Fitting an antibody to Immunity protein 50

A phenylalanine sits at the end of a helix, with a methionine close by on either side and several acidic residues in the neighborhood. This site belongs to Immunity protein 50 of a polymorphic toxin system, from Flavobacteriaceae, and the binder facing it is an antibody Fv. All structures and binding outcomes here are computed, and none has been measured.

The target sequence: MNFKKVDLNKTCNGMNCEFSVLNLRDTHLIDILHIKFNGIYRPGSMGKSELGYMTGNYELGKAVWRPFKIIIDISEVEYKWGDDMELLLDISDPKSSVMIVGNKNRKAISTLMFGMDTEKDIVDNKFIFDDLEKGIEKLKRK

The starting antibody: VH: QVQLQESGPGLVKPSETLSLTCTVSGFSHNFYKIHWVRQAPGKGLEWLGVIIQFLGEFYNTPFTSRLTISVDTSKNQFSLKLSSVTAADTAVYYCARDRSRVLEHWGQGTLVTVSS VL: EIVLTQSPDFQSVTPKEKVTITCRASQSLSSYLHWYQQKPDQSPKLLIKHASTLESGIPSRFSGSGSGTDFTLTINSLEAEDAATYYCQQSYSSLWTFGQGTKLEIK

Structure prediction before any mutation:
Amino acid sequence: MNFKKVDLNKTCNGMNCEFSVLNLRDTHLIDILHIKFNGIYRPGSMGKSELGYMTGNYELGKAVWRPFKIIIDISEVEYKWGDDMELLLDISDPKSSVMIVGNKNRKAISTLMFGMDTEKDIVDNKFIFDDLEKGIEKLKRK
Amino acid sequence: QVQLQESGPGLVKPSETLSLTCTVSGFSHNFYKIHWVRQAPGKGLEWLGVIIQFLGEFYNTPFTSRLTISVDTSKNQFSLKLSSVTAADTAVYYCARDRSRVLEHWGQGTLVTVSS
Amino acid sequence: EIVLTQSPDFQSVTPKEKVTITCRASQSLSSYLHWYQQKPDQSPKLLIKHASTLESGIPSRFSGSGSGTDFTLTINSLEAEDAATYYCQQSYSSLWTFGQGTKLEIK
Repeated sequence: MNFKKVDLNKTCNGMNCEFSVLNLRDTHLIDILHIKFNGIYRPGSMGKSELGYMTGNYELGKAVWRPFKIIIDISEVEYKWGDDMELLLDISDPKSSVMIVGNKNRKAISTLMFGMDTEKDIVDNKFIFDDLEKGIEKLKRK
Repeated sequence: QVQLQESGPGLVKPSETLSLTCTVSGFSHNFYKIHWVRQAPGKGLEWLGVIIQFLGEFYNTPFTSRLTISVDTSKNQFSLKLSSVTAADTAVYYCARDRSRVLEHWGQGTLVTVSS
Repeated sequence: EIVLTQSPDFQSVTPKEKVTITCRASQSLSSYLHWYQQKPDQSPKLLIKHASTLESGIPSRFSGSGSGTDFTLTINSLEAEDAATYYCQQSYSSLWTFGQGTKLEIK
């Protein structure tokens, strides 16, 4: 039997991840880690690779930089359907993180979480935001 | 594995408030969707409502004026309060965890009897 | 409100027979219809999710089919341990509902 080499950043083709940090204080500690995903979350079971990529890089970023707070930014991710996207919320800690959504996923995530007939919006301005700056302001108060 | 345990008083007087707690434990998750379902003796399952932790609640229409579902995030304890109870509220009460809009895990249930 | 109507309400069957239970919805659910089994004095247990996906650990004699408004739970070779009440449940709406239940008895 032979082990085969694999690469976390090659687990899907249509998505990338950017890490950036913010220090709000004059210390070497990382106050906020911004994890931004870009690309397409493929529909249905095909999106399992994109989910694995996103959750894997989230945990990697947490472990590497050990930030006090995290922004999970999917504002540029195209998502239409696939139940597994719920797992990205599942691993988040609303006490120390916020999620930024965009127009290519906001409605689809709302129906995923609340029902196909929902009038409720996933953007609550407490945990999930449609604006990065509002998300940053929320984390400063946590 | 996720485990759910309902707890509360087995007997409640008419016109008072029924109060139950669902304690969720198991493999680490920071986000839960918890439903309450009840079953009157000899009857079918009746969906009461859901709390989607940090995101909000939905209640079955007949219960909107009497039912509150809430969470204590420090303890991962979910509460059900049903006010102004009558004998018709006598049932086994279940909490259940929702994944992908399906009730995968159920508690064992707790019988609540409404009686003077 | 989405109403789910099961048929039959009750059925007495012998072991090894094929059993079919239907669930009809008052509006299209796509595939957001699920089946649960409840044995006497037990909590409900998930059998079939999303109309046709068998839950892990459930015997392969159980199957689900349908979409839209008409759904079917099938037990291909009934066993004595399958004596239970079966419920369909929709999660298409933010307000969930159960069918009225179908009770199966053995013999």

Residues are numbered sequentially along each chain, not by an antibody scheme. That phenylalanine is target F114, and at the start it lies against heavy-chain I52, L55 and F58. Heavy-chain K33 and R99 pair with target E86 and D90, respectively, while the light chain meets target M116 and D117.

What does heavy-chain R101Y do in CDR-H3? It is predicted to weaken binding greatly. The arginine only grazes the target stretch from T111 to G115, yet with tyrosine the antibody cannot be placed reliably. Such faint contacts do not explain the loss, though a rigid ring may fit poorly where a flexible, positive side chain lies.

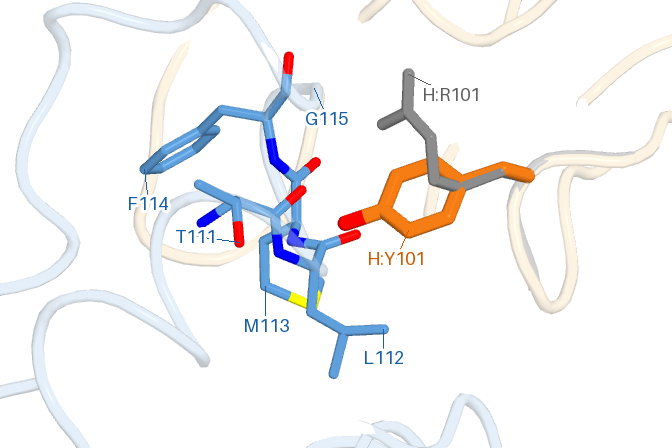
Heavy-chain R101Y is laid onto the earlier pose beside target T111 to G115, with the old side chain gray, the new one orange and target residues blue. The close-ups each come from a single predicted structure, whose polar contacts are dashed; only those that persist from model to model count as bonds in the text.

How does heavy-chain F54Y fare in CDR-H2? The variant is predicted to bind better, and it becomes the best design so far. Both rings rest against target P94, so no new contact accounts for the gain. Tyrosine may preserve the favorable pairing of ring and proline while offering a more polar edge to water.

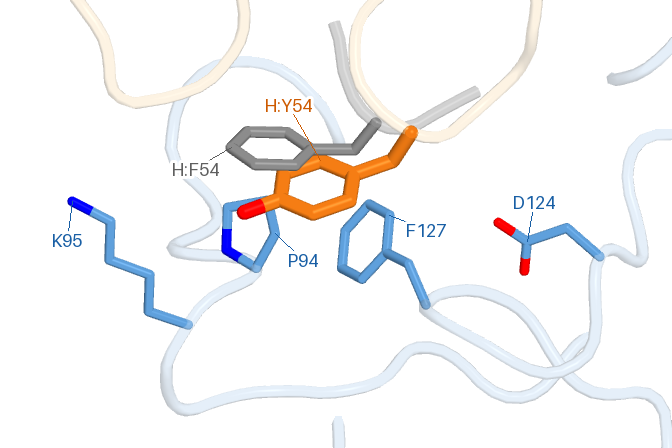
Heavy-chain F54Y is shown with target P94, K95, D124 and F127.

What happens with heavy-chain K33Y, in CDR-H1? Predicted binding is far weaker, so lysine stays. It forms a salt bridge with target E86 and lies against M113, whereas the tyrosine variant has no dependable modelled pose. Removing the positive partner of E86 is a likely cause.

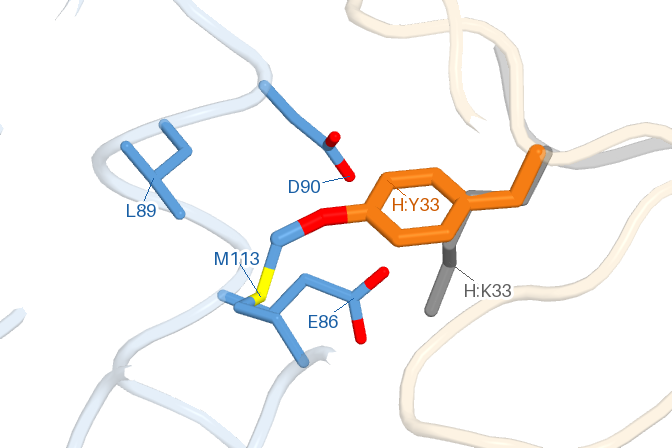
Heavy-chain K33Y is shown with target E86, L89, D90 and M113.

What about light-chain Y92N, in CDR-L3? This design is predicted to bind much worse and is dropped. Asparagine, like tyrosine, touches target M116 and shares a backbone hydrogen bond with it, but light-chain Y32 loses its own contact with that methionine. The large ring at 92 may help organize the light chain around M116.

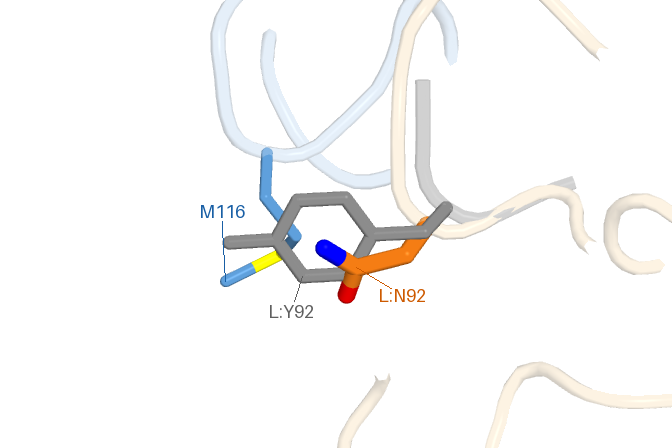
Light-chain Y92N appears beside target M116.

Does heavy-chain G56E, in CDR-H2, make a difference? Predicted binding is about the same, and glycine is retained. Glycine hardly reaches target K120, while glutamate forms a salt bridge with it and lies against both K120 and F114. The cost of pulling charges from water and ordering a flexible side chain may cancel the benefit.

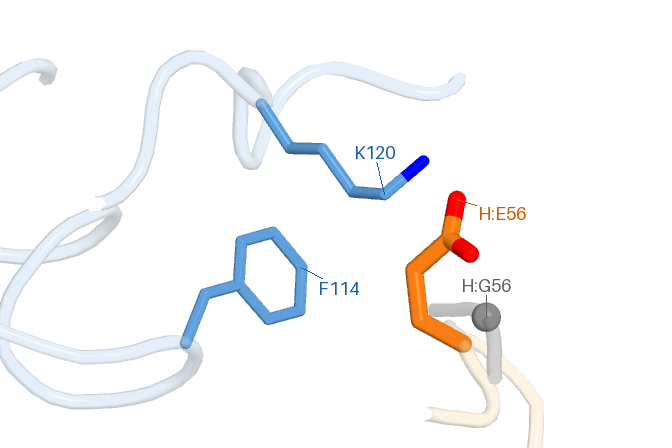
Heavy-chain G56E is shown with target F114 and K120.

What follows from heavy-chain D98I, in CDR-H3? The mutation is predicted to weaken binding sharply and is discarded. Aspartate sits near the like charge of target E86, so replacing it might seem a relief. But isoleucine finds no lasting target contact, and heavy-chain N30 and F31 lose their packing against target D93 and D90, respectively. The aspartate may support the arrangement of the loops.

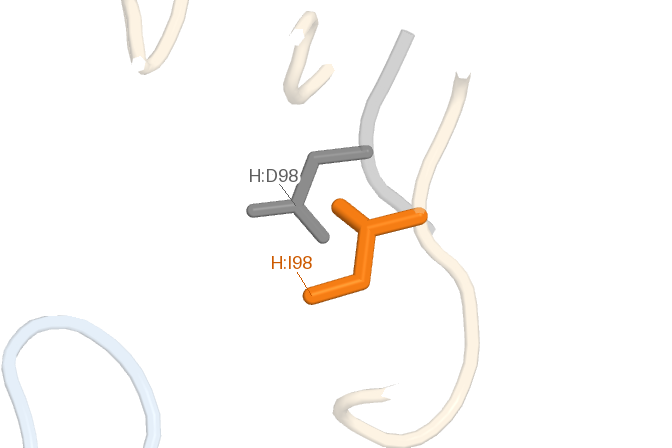
Heavy-chain D98I is shown with no target residue near enough to draw.

How does heavy-chain R101Y behave now that heavy-chain Y54 is in place? Again the variant is predicted to bind far worse, and arginine stays. In this background the arginine donates a hydrogen bond to the backbone of target T111, while tyrosine still yields no trustworthy pose. Arginine plausibly suits the exposed carbonyl oxygens at this end of the helix.

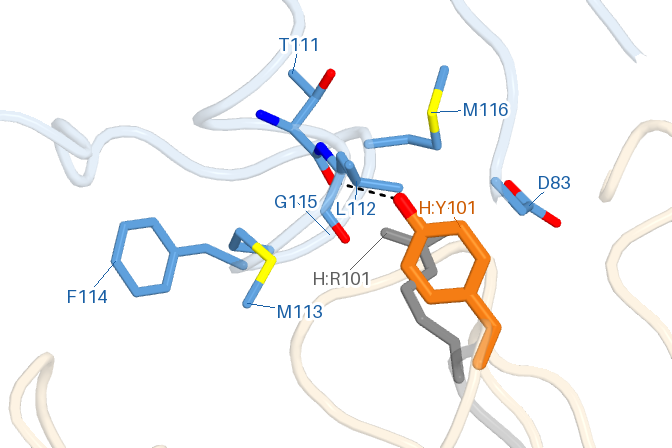
Heavy-chain R101Y is shown with target D83 and T111 to M116.

What does heavy-chain F31I bring to CDR-H1? It is predicted to strengthen binding and is carried forward. In the best design so far, phenylalanine lies against target D90 and M113. Isoleucine instead meets target L89, P94 and F127, and its backbone hydrogen-bonds to D90. The smaller, branched side chain appears to fit this hydrophobic cluster more closely.

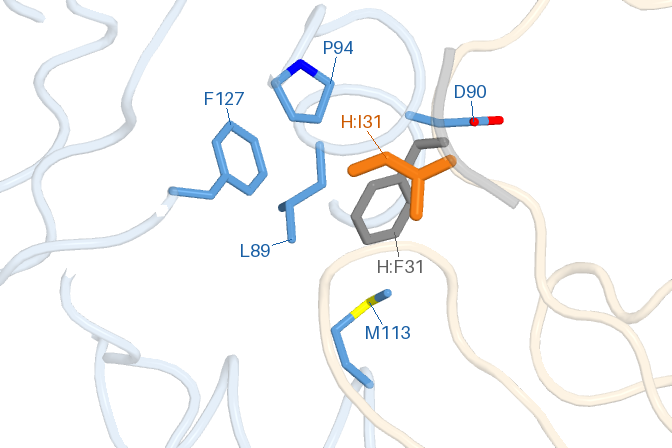
Heavy-chain F31I appears among target L89, D90, P94, M113 and F127.

What if heavy-chain H29G and light-chain S94T come together? The pair is predicted to bind better, and both mutations are kept. In CDR-H1, histidine's hydrogen bond and packing with target D90 give way to a glancing touch from glycine. In CDR-L3, threonine preserves serine's hydrogen bonds to target D117 and the F114 backbone. These contacts do not explain the gain. Glycine might relax one loop or threonine steady the other, but neither can be credited alone.

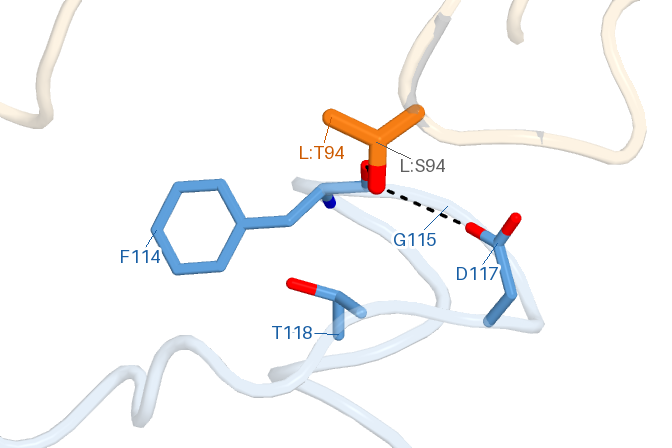
Light-chain S94T is shown with target F114, G115, D117 and T118.

How do heavy-chain K33L and L55V fare as a pair? They are predicted to weaken binding severely, and neither is kept. Leucine at 33 touches target M113 but cannot replace the salt bridge to E86. In CDR-H2, the shorter valine keeps target F114 and loses I122. Heavy-chain N30 also loses a hydrogen bond to the target I91 backbone, and heavy-chain I31 leaves target P94. The result fits a need for lysine at 33, as K33Y suggests, although L55V may share the blame.

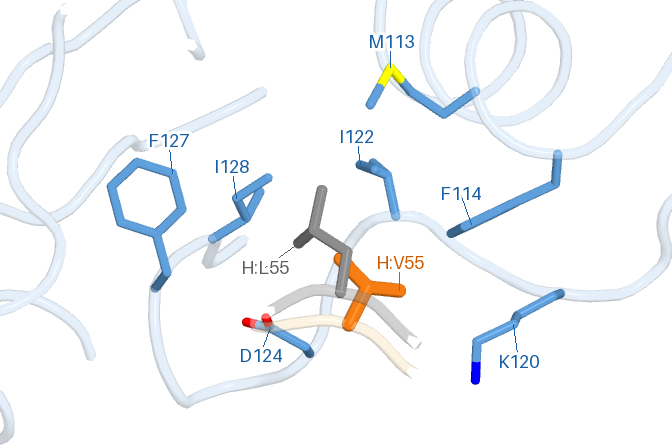
Heavy-chain L55V is shown with nearby target residues including F114, K120 and I122.

What comes of heavy-chain G29K with light-chain Y32H? Predicted binding is essentially unchanged, so the best design so far stands. Lysine rests against target D90, which glycine only brushes, while histidine in CDR-L1 gives up most of tyrosine's contact with target M116. Heavy-chain R101 moves its hydrogen bond from the backbone of target T111 to that of M113. The mutations may offset each other, or each may matter little.

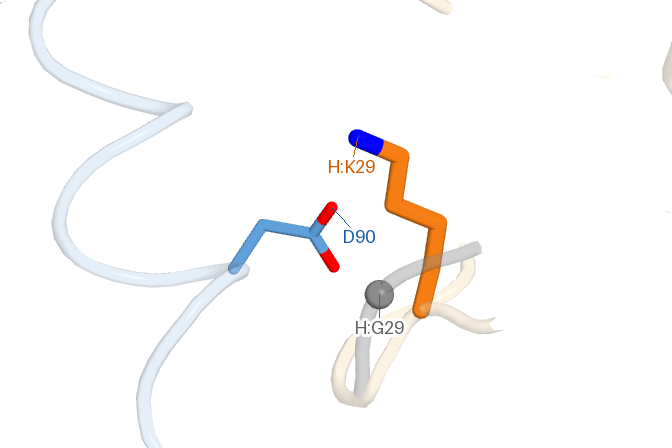
Heavy-chain G29K appears beside target D90.

And heavy-chain G29V with light-chain Y92V? This combination is predicted to bind worse and is set aside. Valine at 92 retains the packing and backbone hydrogen bond with target M116, and light-chain Y32 gains a hydrogen bond to target D83. Valine at 29, like glycine, scarcely meets target D90, but heavy-chain N30 and I31 lose hydrogen bonds to it. A branched residue may distort CDR-H1, though Y92N suggests that losing the tyrosine could also contribute.

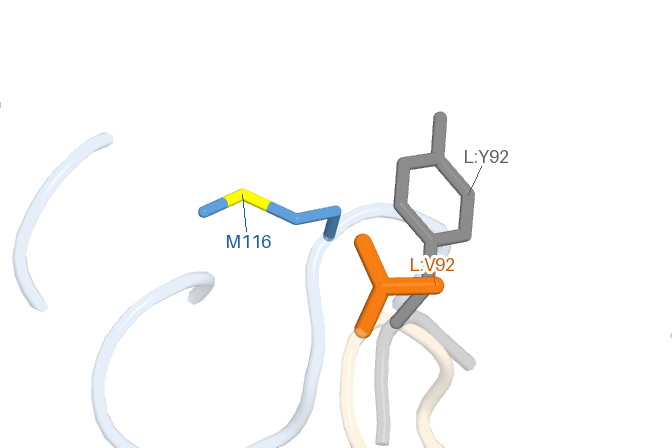
Light-chain Y92V appears beside target M116.

What is the effect of light-chain T94Q? The design is predicted to bind about as well as before, and threonine remains. Glutamine keeps the backbone hydrogen bond to target D117. It exchanges threonine's side-chain bonds to target D117 and the F114 backbone for a bond to T118 and packing against F114 and T118. This looks like an even trade between polar side chains.

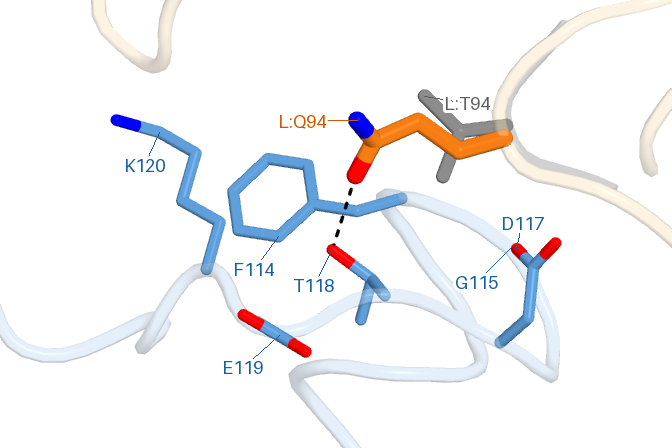
Light-chain T94Q is shown with target residues including F114, D117 and T118.

Where does light-chain Y32N lead? Predicted binding stays about level, and the mutation is not adopted. Tyrosine lies against target M116, which asparagine hardly reaches, and heavy-chain R101 loses its hydrogen bond to the target T111 backbone. Neither contact seems essential here, so the losses with Y92N and R101Y probably involve more than these contacts alone.

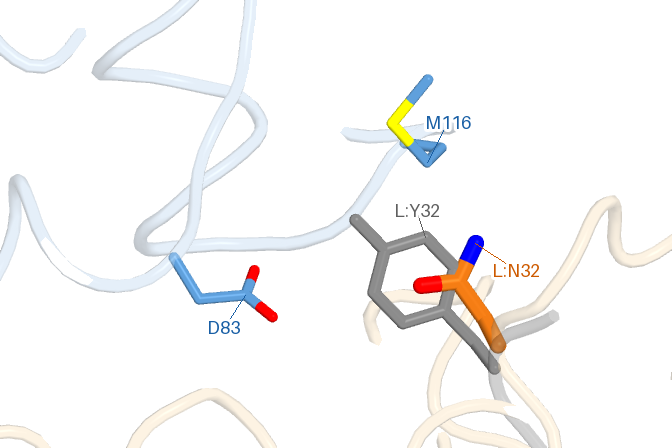
Light-chain Y32N is shown with target D83 and M116.

What do heavy-chain I52M and R101W do together? They are predicted to weaken binding greatly, and both are rejected. Methionine in CDR-H2 meets target M113 and F114 just as isoleucine does. Tryptophan keeps arginine's contact with target M116, adds packing against L112, and hydrogen-bonds to the backbone of L112 instead of T111. Light-chain T94 also gains packing against target F114. The contacts offer no clear explanation. Losing arginine's charge or flexibility would fit both R101Y trials, but an effect of I52M cannot be excluded.

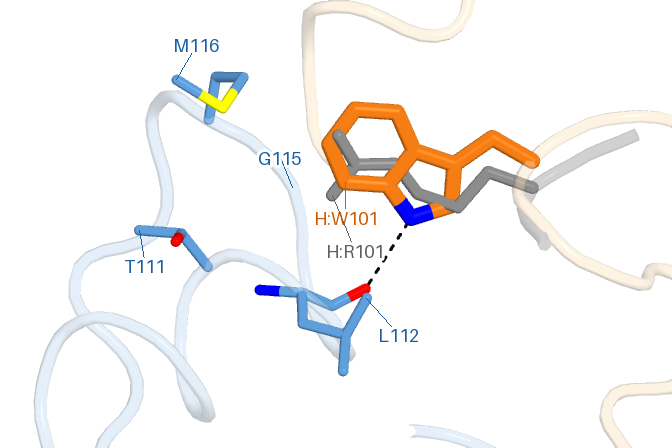
Heavy-chain R101W is shown with target T111, L112, G115 and M116.

The best design overall carries heavy-chain H29G, F31I and F54Y with light-chain S94T. It is predicted to bind far better than the starting antibody, and its interface is modelled with confidence.

Its sequence: VH: QVQLQESGPGLVKPSETLSLTCTVSGFSGNIYKIHWVRQAPGKGLEWLGVIIQYLGEFYNTPFTSRLTISVDTSKNQFSLKLSSVTAADTAVYYCARDRSRVLEHWGQGTLVTVSS VL: EIVLTQSPDFQSVTPKEKVTITCRASQSLSSYLHWYQQKPDQSPKLLIKHASTLESGIPSRFSGSGSGTDFTLTINSLEAEDAATYYCQQSYSTLWTFGQGTKLEIK

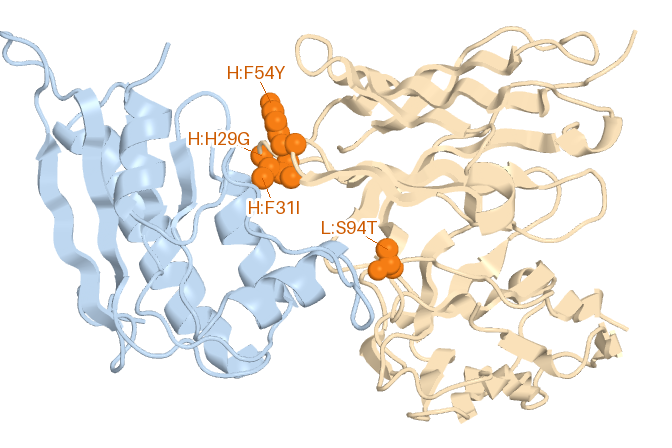
The whole final complex shows the target in pale blue and the antibody in pale orange, with side chains that differ from the start as orange spheres.

For this target, the predictions favor hydrophobic contacts combined with specific charges. On the heavy chain, they prefer isoleucine at 31 against target L89, P94 and F127, and tyrosine at 54 against P94. Heavy-chain I52, L55 and F58 surround target F114, and heavy-chain N30 hydrogen-bonds to the target backbone from D90 to S92, though none of these is tested alone. The favored charges are heavy-chain K33 opposite target E86, heavy-chain R101 at the helix end near target T111, and heavy-chain D98, whose role may be structural.

On the light chain, the predictions favor tyrosine at 92 against target M116 and polar residues at 93 and 94 near target D117. There appears to be latitude at light-chain 32 and 94 and heavy-chain 56. The models argue against aromatic rings at heavy-chain 101, uncharged replacements at heavy-chain 33 or 98, and smaller side chains at light-chain 92. They also caution against choosing a mutation for its added contacts alone, since even a new salt bridge can leave predicted binding where it was.